# Mutating a minibinder against a DUF433 protein

The target, from a DUF433 domain-containing protein of Fimbriimonas ginsengisoli: MGGVPCVRATRIPVWLLVSFRRQGLADGELLRAYPQLDASDLLAVWSYYAGHSQQIDSQIEAQAAEDLIG

The starting binder, 85 residues long: MSEENEEEDEEFLREMEQLIKAAFKLLEILLRRKGVKNSSKKKRVKKQMKKLRRAYKKVKEGGSSEEAYEEFLKNIHKLLKILNN

Computed backbone of the complex, before any changes:
């Protein structure tokens, strides 16, 4: 699975949803784009992020830094 | 050849296509909301969008490779970084 946390039974990475949220996207916008998710799935994602924020933040920063160095 | 393997590959591609389409939809919303005015930033966004489309084509043509999907996600991440600035 690539080693990053994903939403239950999907291949949607938690870091991706957190990144979209950081850009200002609301839960409703995310749910409309990902119809297989519901509000409880997003709540689980935000709860997971709150408990693992350093890991998820590092995943977000590491992927961006790779391009800047290259 | 096992029909189960082919069905799993097709299911994987369908899931990947849905995830990719959702990502493009969200990116389109962000691009409209951000109202990118800087011509240099516009060029970077257009260039990165082309990379995303090429990565998506690889996922569709290359089958169900997780490496191709991870490369697509890496390109989305780069685009989001550009928009964050």
């Amino acid at each position: 699975m690539g080693g990053v946390p994903c939403v239950r039974a999907t291949r949607i990475p938690v870091w991706l949803l957190v990144s979209f949220r950081r850009q200002g996207l609301a839960d409703g916008e995310l749910l409309r784009a990902y119809p297989q998710l519901d509000a409880s799935d997003l709540l689980a994602v935000w709860s997971y992020y709150a408990g693992h924020s350093q890991q998820i933040d590092s995943q977000i920063e590491a992927q961006a830094a790779e391009d800047l160095i290259g | 050849m096992s029909e189960e393997n082919e069905e799993e590959d097709e299911e994987f591609l369908r899931e990947m296509e849905q995830l990719i389409k959702a990502a493009f939809k969200l990116l389109e919303i962000l691009l409209r909301r951000k109202g990118v005015k800087n011509s240099s930033k516009k060029k970077r966004v257009k260039k990165q969008m082309k990379k995303l489309r090429r990565a998506y084509k690889k996922v569709k043509e290359g089958g169900s490779s997780e490496e191709a999907y991870e490369e697509f996600l890496k390109n989305i991440h780069k685009l989001l970084k550009i928009l964050n600035n």

The target site has a hydrophobic patch (Phe20, Leu25, Leu30, Ala33, Tyr34) bordered by Gln23 and Glu29, a loop carrying Arg11, Ile12 and Pro13, and a surface around Trp15 and Ala64. The binder meets it with helices 1 and 3.

All structures and outcomes here are model predictions, not experimental results. Each round mutates the binder's parent sequence, the best design so far, and is judged against it. From here on, residues belong to the binder unless called the target's.

## Round 1

Predict the consequence of Gln48Tyr, His77Ala and Lys78Arg for target engagement.

Prediction: Probably stronger engagement, so all three are kept. On helix 3, Ala77 gives up histidine's hydrogen bonds to the target backbone but still rests against target Trp15, Gln63 and Ala64. Arg78 leaves target Asp67 and hydrogen-bonds to the backbone of target Ala65, while Tyr48 on helix 2 bonds to target Glu66. A smaller residue 77 may let the helix settle closer, though no mutation is tested alone.

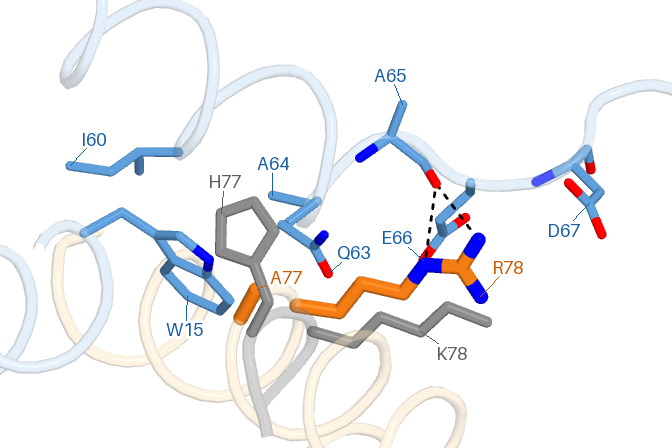
His77Ala and Lys78Arg, with old side chains gray, new ones orange, and target residues including Trp15, Ala64 and Glu66 blue. Throughout, dashed lines are the polar contacts of just the one model drawn; the text goes by what most predictions agree on, which may be fewer bonds.

## Round 2

Are Glu15Trp, Ala23Phe, Arg33Leu and Lys74Tyr expected to be affinity-enhancing or affinity-reducing?

Prediction: Expected to be strongly reducing, and the parent stays. Trp15 shifts from target Arg11 to target Thr10 and Gln36, and Leu33 loses the salt bridge to target Glu29. Tyr74 gains a hydrogen bond, and Phe23 presses against target Leu16, Phe20 and Tyr34, where its ring may be too bulky.

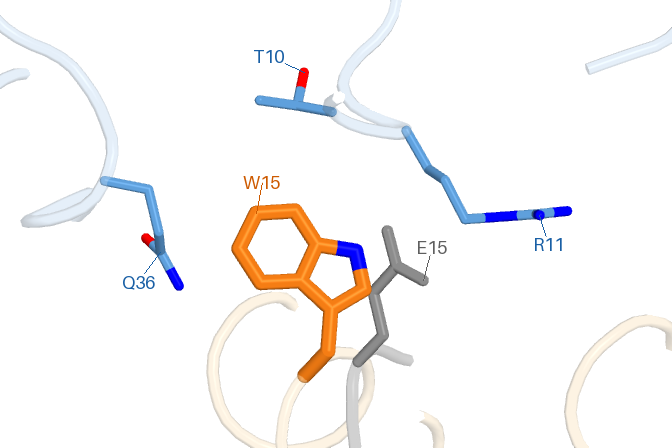
Glu15Trp with target Thr10, Arg11 and Gln36.

## Round 3

Are Leu19Val and Ala22Gly likely to strengthen binding?

Prediction: Yes, likely, and both join the parent sequence. Val19 keeps touching target Arg11 and Ile12, while Gly22 nearly lets go of target Ala33 and Tyr34. The backbone at Val19 and Ala23 now hydrogen-bonds to target Tyr34, and Ala23 meets target Phe20. Trimming these side chains plausibly brings helix 1 nearer the patch.

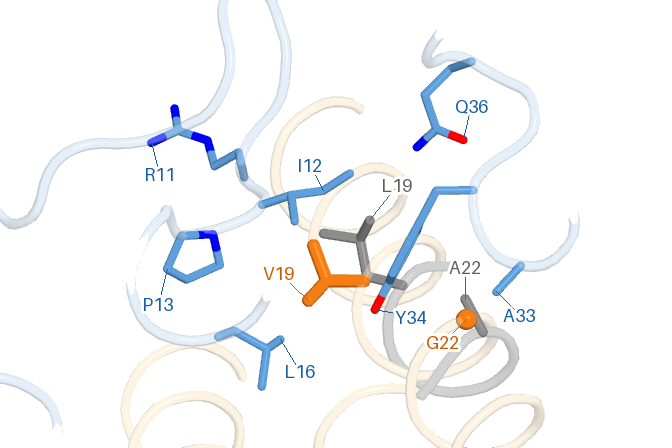
Leu19Val and Ala22Gly with target Arg11, Ile12, Ala33 and Tyr34.

## Round 4

Could you say whether Gly22Arg, Ala23Phe and Tyr69Phe are likely to hurt the interaction?

Prediction: Yes, they likely hurt it badly, and are dropped. Arg22 reaches target Ala33, Tyr34 and Pro35, and Phe23 spreads across the hydrophobic surface. However, Glu15 and Val19 stop packing against target Arg11, and Phe69 cannot make tyrosine's hydrogen bond to its backbone. Bulk at positions 22 and 23 may prop helix 1 away.

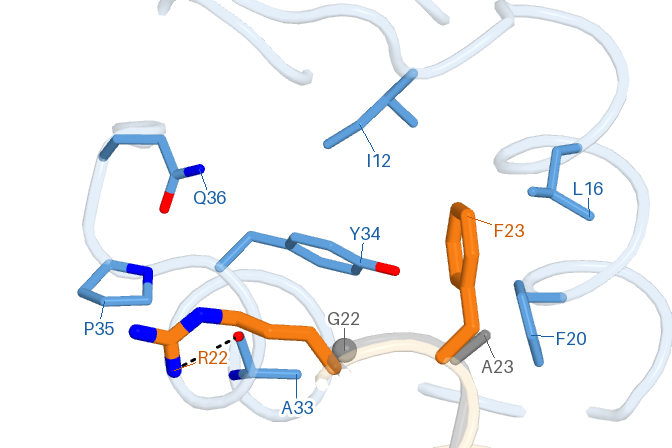
Ala23Phe and Gly22Arg with target Leu16, Phe20, Ala33 and Tyr34.

## Round 5

What do you predict Ile29Arg, Arg33Asn and Leu83Ser do to target engagement?

Prediction: Probably weaker engagement, so the parent stands. Arg29 takes over the salt bridge to target Glu29 from position 33, but gives up isoleucine's hydrophobic contact with target Leu25 and sits near target Arg32, which may repel it. Position 83 remains marginal.

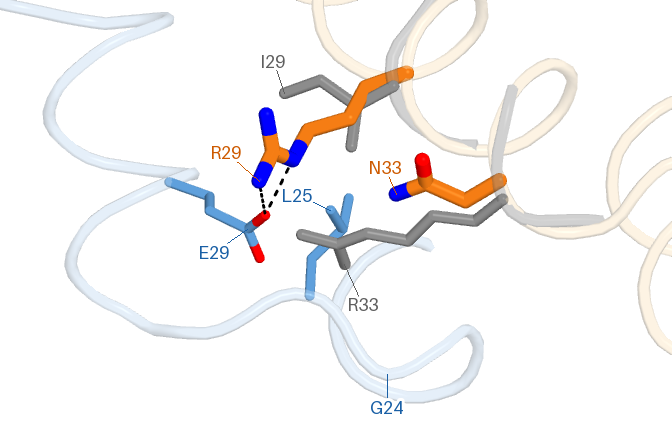
Ile29Arg and Arg33Asn with target Gly24, Leu25 and Glu29.

## Round 6

Should Leu26Met and Lys81Val be expected to enhance or reduce affinity?

Prediction: Expected to reduce it, and neither is kept. Met26 touches the same patch residues as leucine, but binder Leu30 loses target Phe20, and Val81 hardly reaches target Ala64. Branched leucine may fit better than flexible methionine, although either mutation could be responsible.

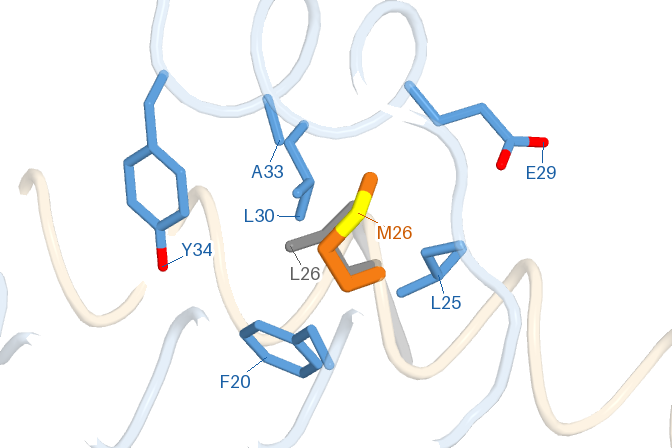
Leu26Met with target Phe20, Leu25, Leu30 and Ala33.

## Round 7

Are Leu73Met and Lys74Gln likely to strengthen binding?

Prediction: No, probably neutral, and the parent is unchanged. Met73 keeps leucine's contact with target Trp15 and extends to target Pro13 and Leu16, while position 74 still only grazes target Gln63. The wider contact brings no evident gain.

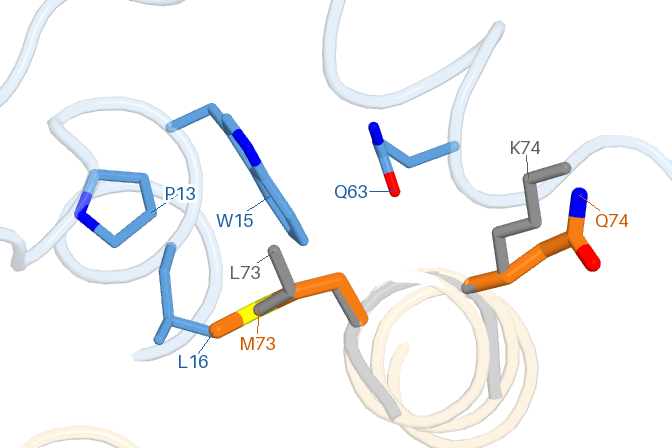
Leu73Met and Lys74Gln with target Pro13, Trp15, Leu16 and Gln63.

## Round 8

Could you tell whether Phe12Gln and Tyr69Phe are likely to hurt the interaction?

Prediction: No, they should actually help, and both are carried forward. The positions swap roles around target Arg11: Gln12 hydrogen-bonds where phenylalanine packed, and Phe69 packs where tyrosine bonded to the backbone. Binder Glu66 also gains a salt bridge to it. This arrangement plausibly suits both arginine's charged tip and its nonpolar stem.

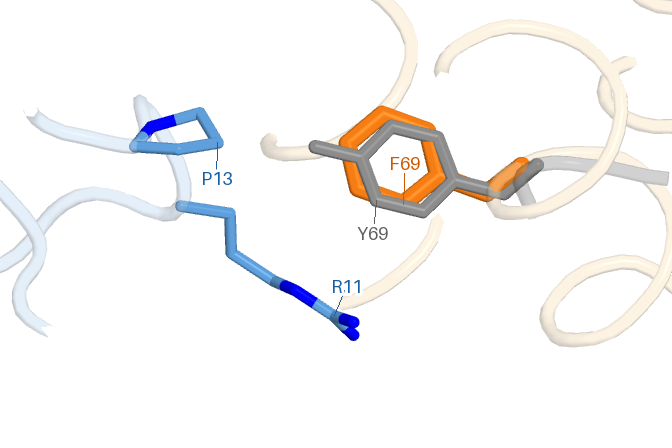
Tyr69Phe with target Arg11 and Pro13.

## Round 9

Predict the consequence of Arg33Val, Lys34Asn, Ile76Tyr and Arg78His for target engagement.

Prediction: Probably weaker engagement, so the set is discarded. Val33 loses the salt bridge to target Glu29, and Asn34 the hydrogen bond to target Gln23. His78 bonds to the backbone of target Ala64 instead of Ala65. Tyr76 retains target Leu16 and Phe20, but binder Ala23 and Leu30 come off the latter, perhaps crowded out by the new ring.

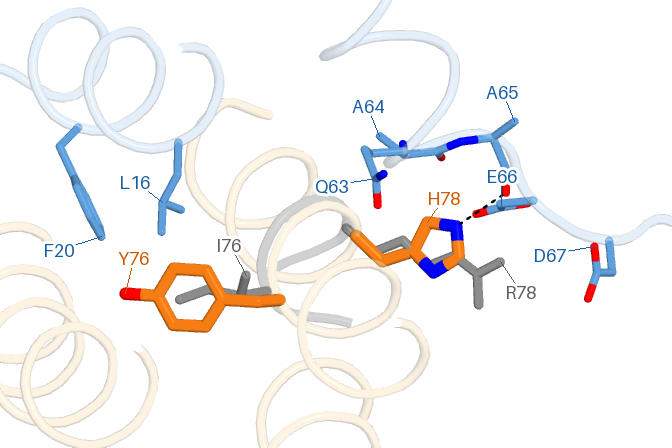
Arg78His and Ile76Tyr with target Leu16, Phe20, Ala64 and Ala65.

## Round 10

Are Ala23Thr and Gly63Pro expected to be affinity-enhancing or affinity-reducing?

Prediction: Expected to be neither, and the parent stays. Thr23 still contacts target Phe20 and hydrogen-bonds to target Tyr34, though Val19 loses its own bond to that tyrosine. Position 23 apparently has room for a modest side chain. Pro63 lies in a loop without lasting target contact.

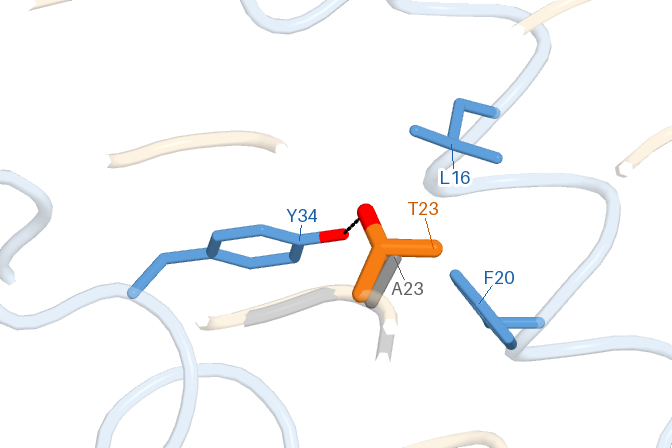
Ala23Thr with target Leu16, Phe20 and Tyr34.

## Round 11

Are Leu26Met, Arg33Asn and Tyr48Lys likely to strengthen binding?

Prediction: No, they probably weaken it, and none is kept. Met26 trades target Glu29 for target Tyr34, Asn33 drops the salt bridge, and position 48 stays peripheral. A second setback involving Met26 suggests that the patch prefers leucine, without isolating that mutation.

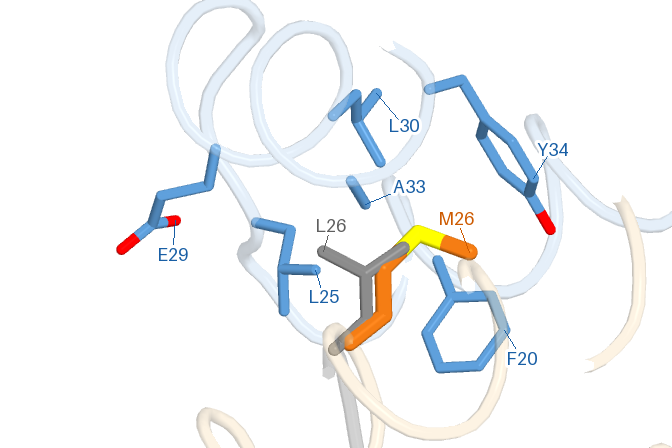
Leu26Met with target Phe20, Leu25, Glu29 and Tyr34.

## Round 12

Could you say whether Gln12Lys, Leu26Phe, Ile76Leu and Lys81Arg are likely to hurt the interaction?

Prediction: Yes, likely by a large margin, so the parent stands. Lys12 replaces a hydrogen bond to target Arg11 with contact between two positive residues. Phe26 reaches target Tyr34, but binder Leu30 loses target Phe20, hinting at an overfilled patch. Leu76 and Arg81 keep their predecessors' contacts.

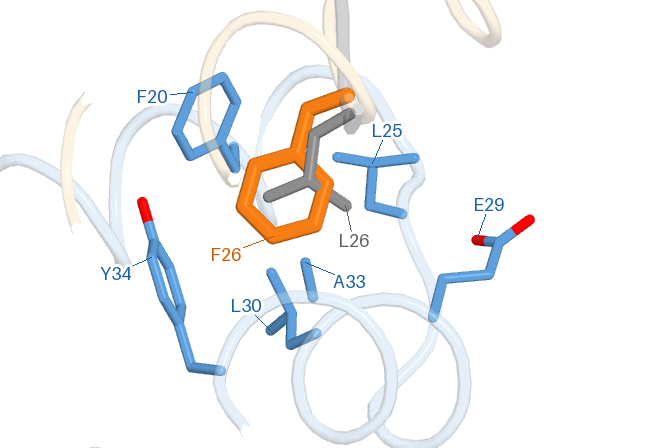
Leu26Phe with target Phe20, Leu25, Leu30 and Tyr34.

## Round 13

What do you predict Arg33Asn, Phe69Gln and Leu73Tyr do to target engagement?

Prediction: Probably weaker engagement, and all are dropped. Asn33 and Gln69 fall out of contact, while Tyr73 stays against target Pro13 and Trp15. Binder Gln12 and Glu66 also release target Arg11, so the cost may lie in unsettling that arginine's surroundings.

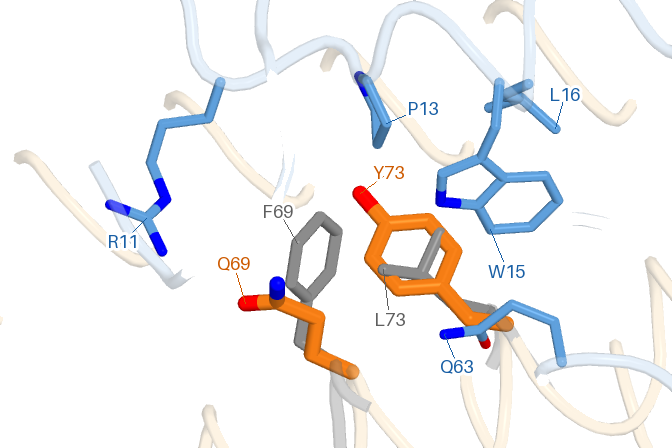
Leu73Tyr and Phe69Gln with target Arg11, Pro13 and Trp15.

## Round 14

Should Gln18Ala, Lys42Arg and Asn84Ala be expected to enhance or reduce affinity?

Prediction: Expected to do neither, leaving the parent in place. Position 18 only skims target Tyr34 and Gln36, position 84 skims target Gln23, and position 42 on helix 2 makes no stable contact. These side chains seem to have little to lose.

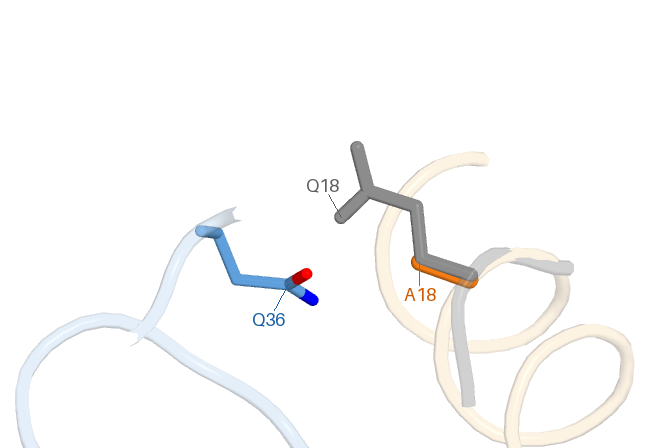
Gln18Ala with target Gln36.

## Round 15

Are Leu26Tyr and Glu66Tyr likely to strengthen binding?

Prediction: No, they probably weaken it greatly, and are discarded. Tyr26 reaches target Leu17 and hydrogen-bonds to the backbone of target Leu30, but Ala23 and Ile29 lose their hold on the patch. Again, a ring at 26 may displace its neighbours. On helix 3, Tyr66 forfeits the salt bridge to target Arg11, and Phe69 slips off that residue too.

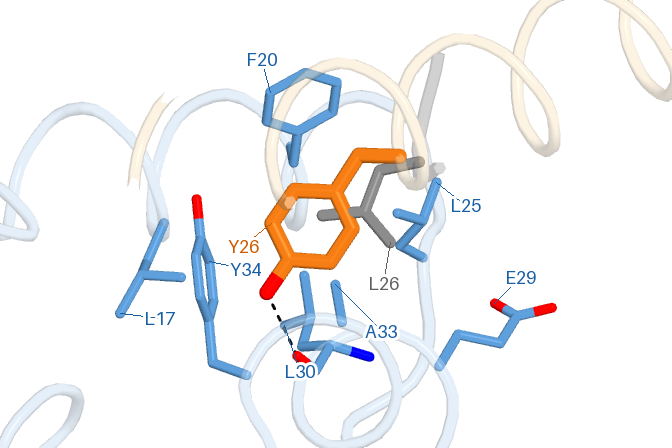
Leu26Tyr with target Leu17, Phe20, Leu25 and Leu30.

## Round 16

Could you tell whether Gln18Leu and Arg33Asn are likely to hurt the interaction?

Prediction: No, the interaction probably stays the same, and the parent is retained. Leu18 settles against target Gln36, while Asn33 loses the salt bridge to target Glu29. Either Leu18 compensates, or the bridge matters little and earlier setbacks involving Arg33Asn owe more to the accompanying mutations.

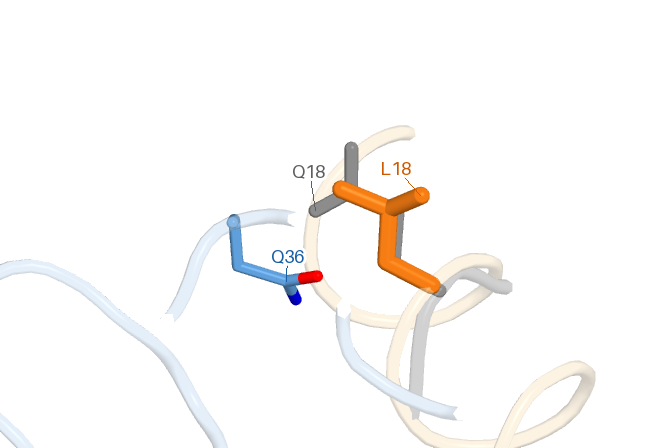
Gln18Leu with target Gln36.

## Round 17

Predict the consequence of Phe69Leu, Ile76Val and Asn84Gln for target engagement.

Prediction: Probably no change in engagement, so the parent stays. Leu69 draws back from target Arg11 and Val76 from target Leu16 and Phe20, while Gln84 remains marginal. Met16 and Leu27 pick up target Arg11 and Phe20 respectively, which may offset the smaller side chains.

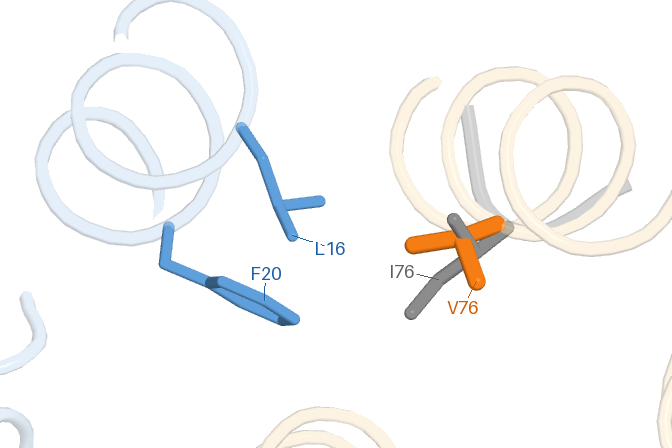
Ile76Val with target Leu16 and Phe20.

## Round 18

Are Val19Lys, Lys25His and Arg44Ile expected to be affinity-enhancing or affinity-reducing?

Prediction: Expected to be sharply reducing, and none is kept. Lys19 retains valine's contacts and bonds to the backbone of target Arg11, but Gln12 loses its bond to that arginine. A long, positive side chain may fit poorly against target Arg11 and Ile12. His25 still touches target Ala33, and Ile44 lies off the interface.

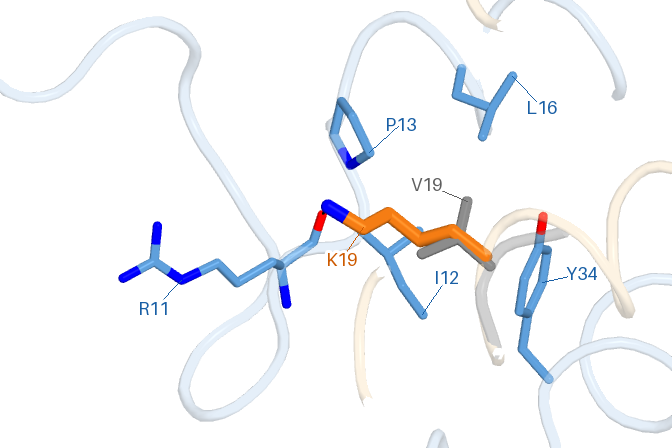
Val19Lys with target Arg11, Ile12 and Tyr34.

## Round 19

Are Glu15Leu, Ser40Arg, Glu70Gln and Lys74Arg likely to strengthen binding?

Prediction: Yes, likely, and all four are adopted. Leu15 lies against target Arg11 as glutamate did. Gln70 and Arg74 only brush the target, Arg40 makes no stable contact, and Lys81 loses a salt bridge to target Glu61. Leucine may suit arginine's nonpolar stem, but the contacts do not explain the gain.

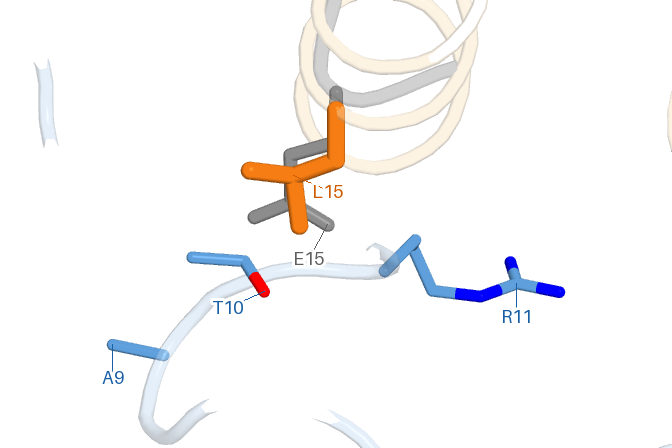
Glu15Leu with target Ala9, Thr10 and Arg11.

## What this target wants

The best design combines the mutations of rounds 1, 3, 8 and 19. It is predicted to bind far better than the start, with a confidently modelled interface.

Its sequence: MSEENEEEDEEQLRLMEQVIKGAFKLLEILLRRKGVKNSRKKKRVKKYMKKLRRAYKKVKEGGSSEEAFQEFLRNIARLLKILNN

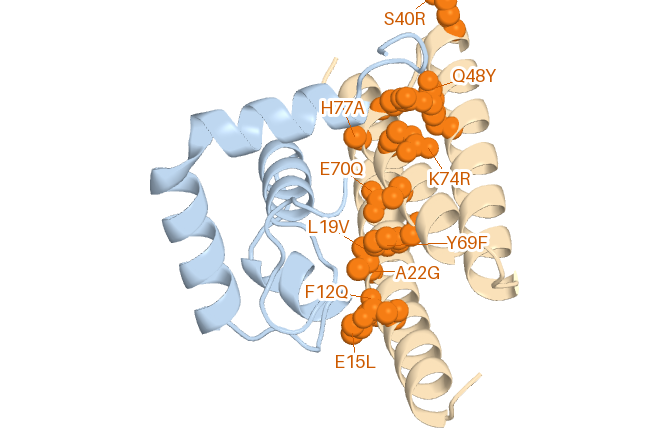
The final complex, with the target pale blue, the binder pale orange and side chains that differ from the start as orange spheres.

Because mutations always come in groups, preferences at single positions are inferences. At the hydrophobic patch, the predictions favor leucine at 26, supported by Ile29, Leu30 and Leu80, with compact residues along helix 1: Val19, Gly22, and alanine or threonine at 23.

Around target Arg11, they favor polar partners (Gln12, Glu66) together with nonpolar ones (Leu15, and phenylalanine or leucine at 69). Along the rest of helix 3, they favor aliphatic side chains at 73 and 76 against target Trp15 and Leu16, a small Ala77, and Arg78 reaching the backbone of target Ala65. Peripheral positions 18 and 84 appear tolerant, and the Arg33 salt bridge may be dispensable.

The predictions argue against aromatic rings at 23 or 26, methionine at 26, and positive charges at 12, 19 or 29, next to target arginines. They favor side chains that fit alongside their neighbours over larger ones that merely touch more of the target.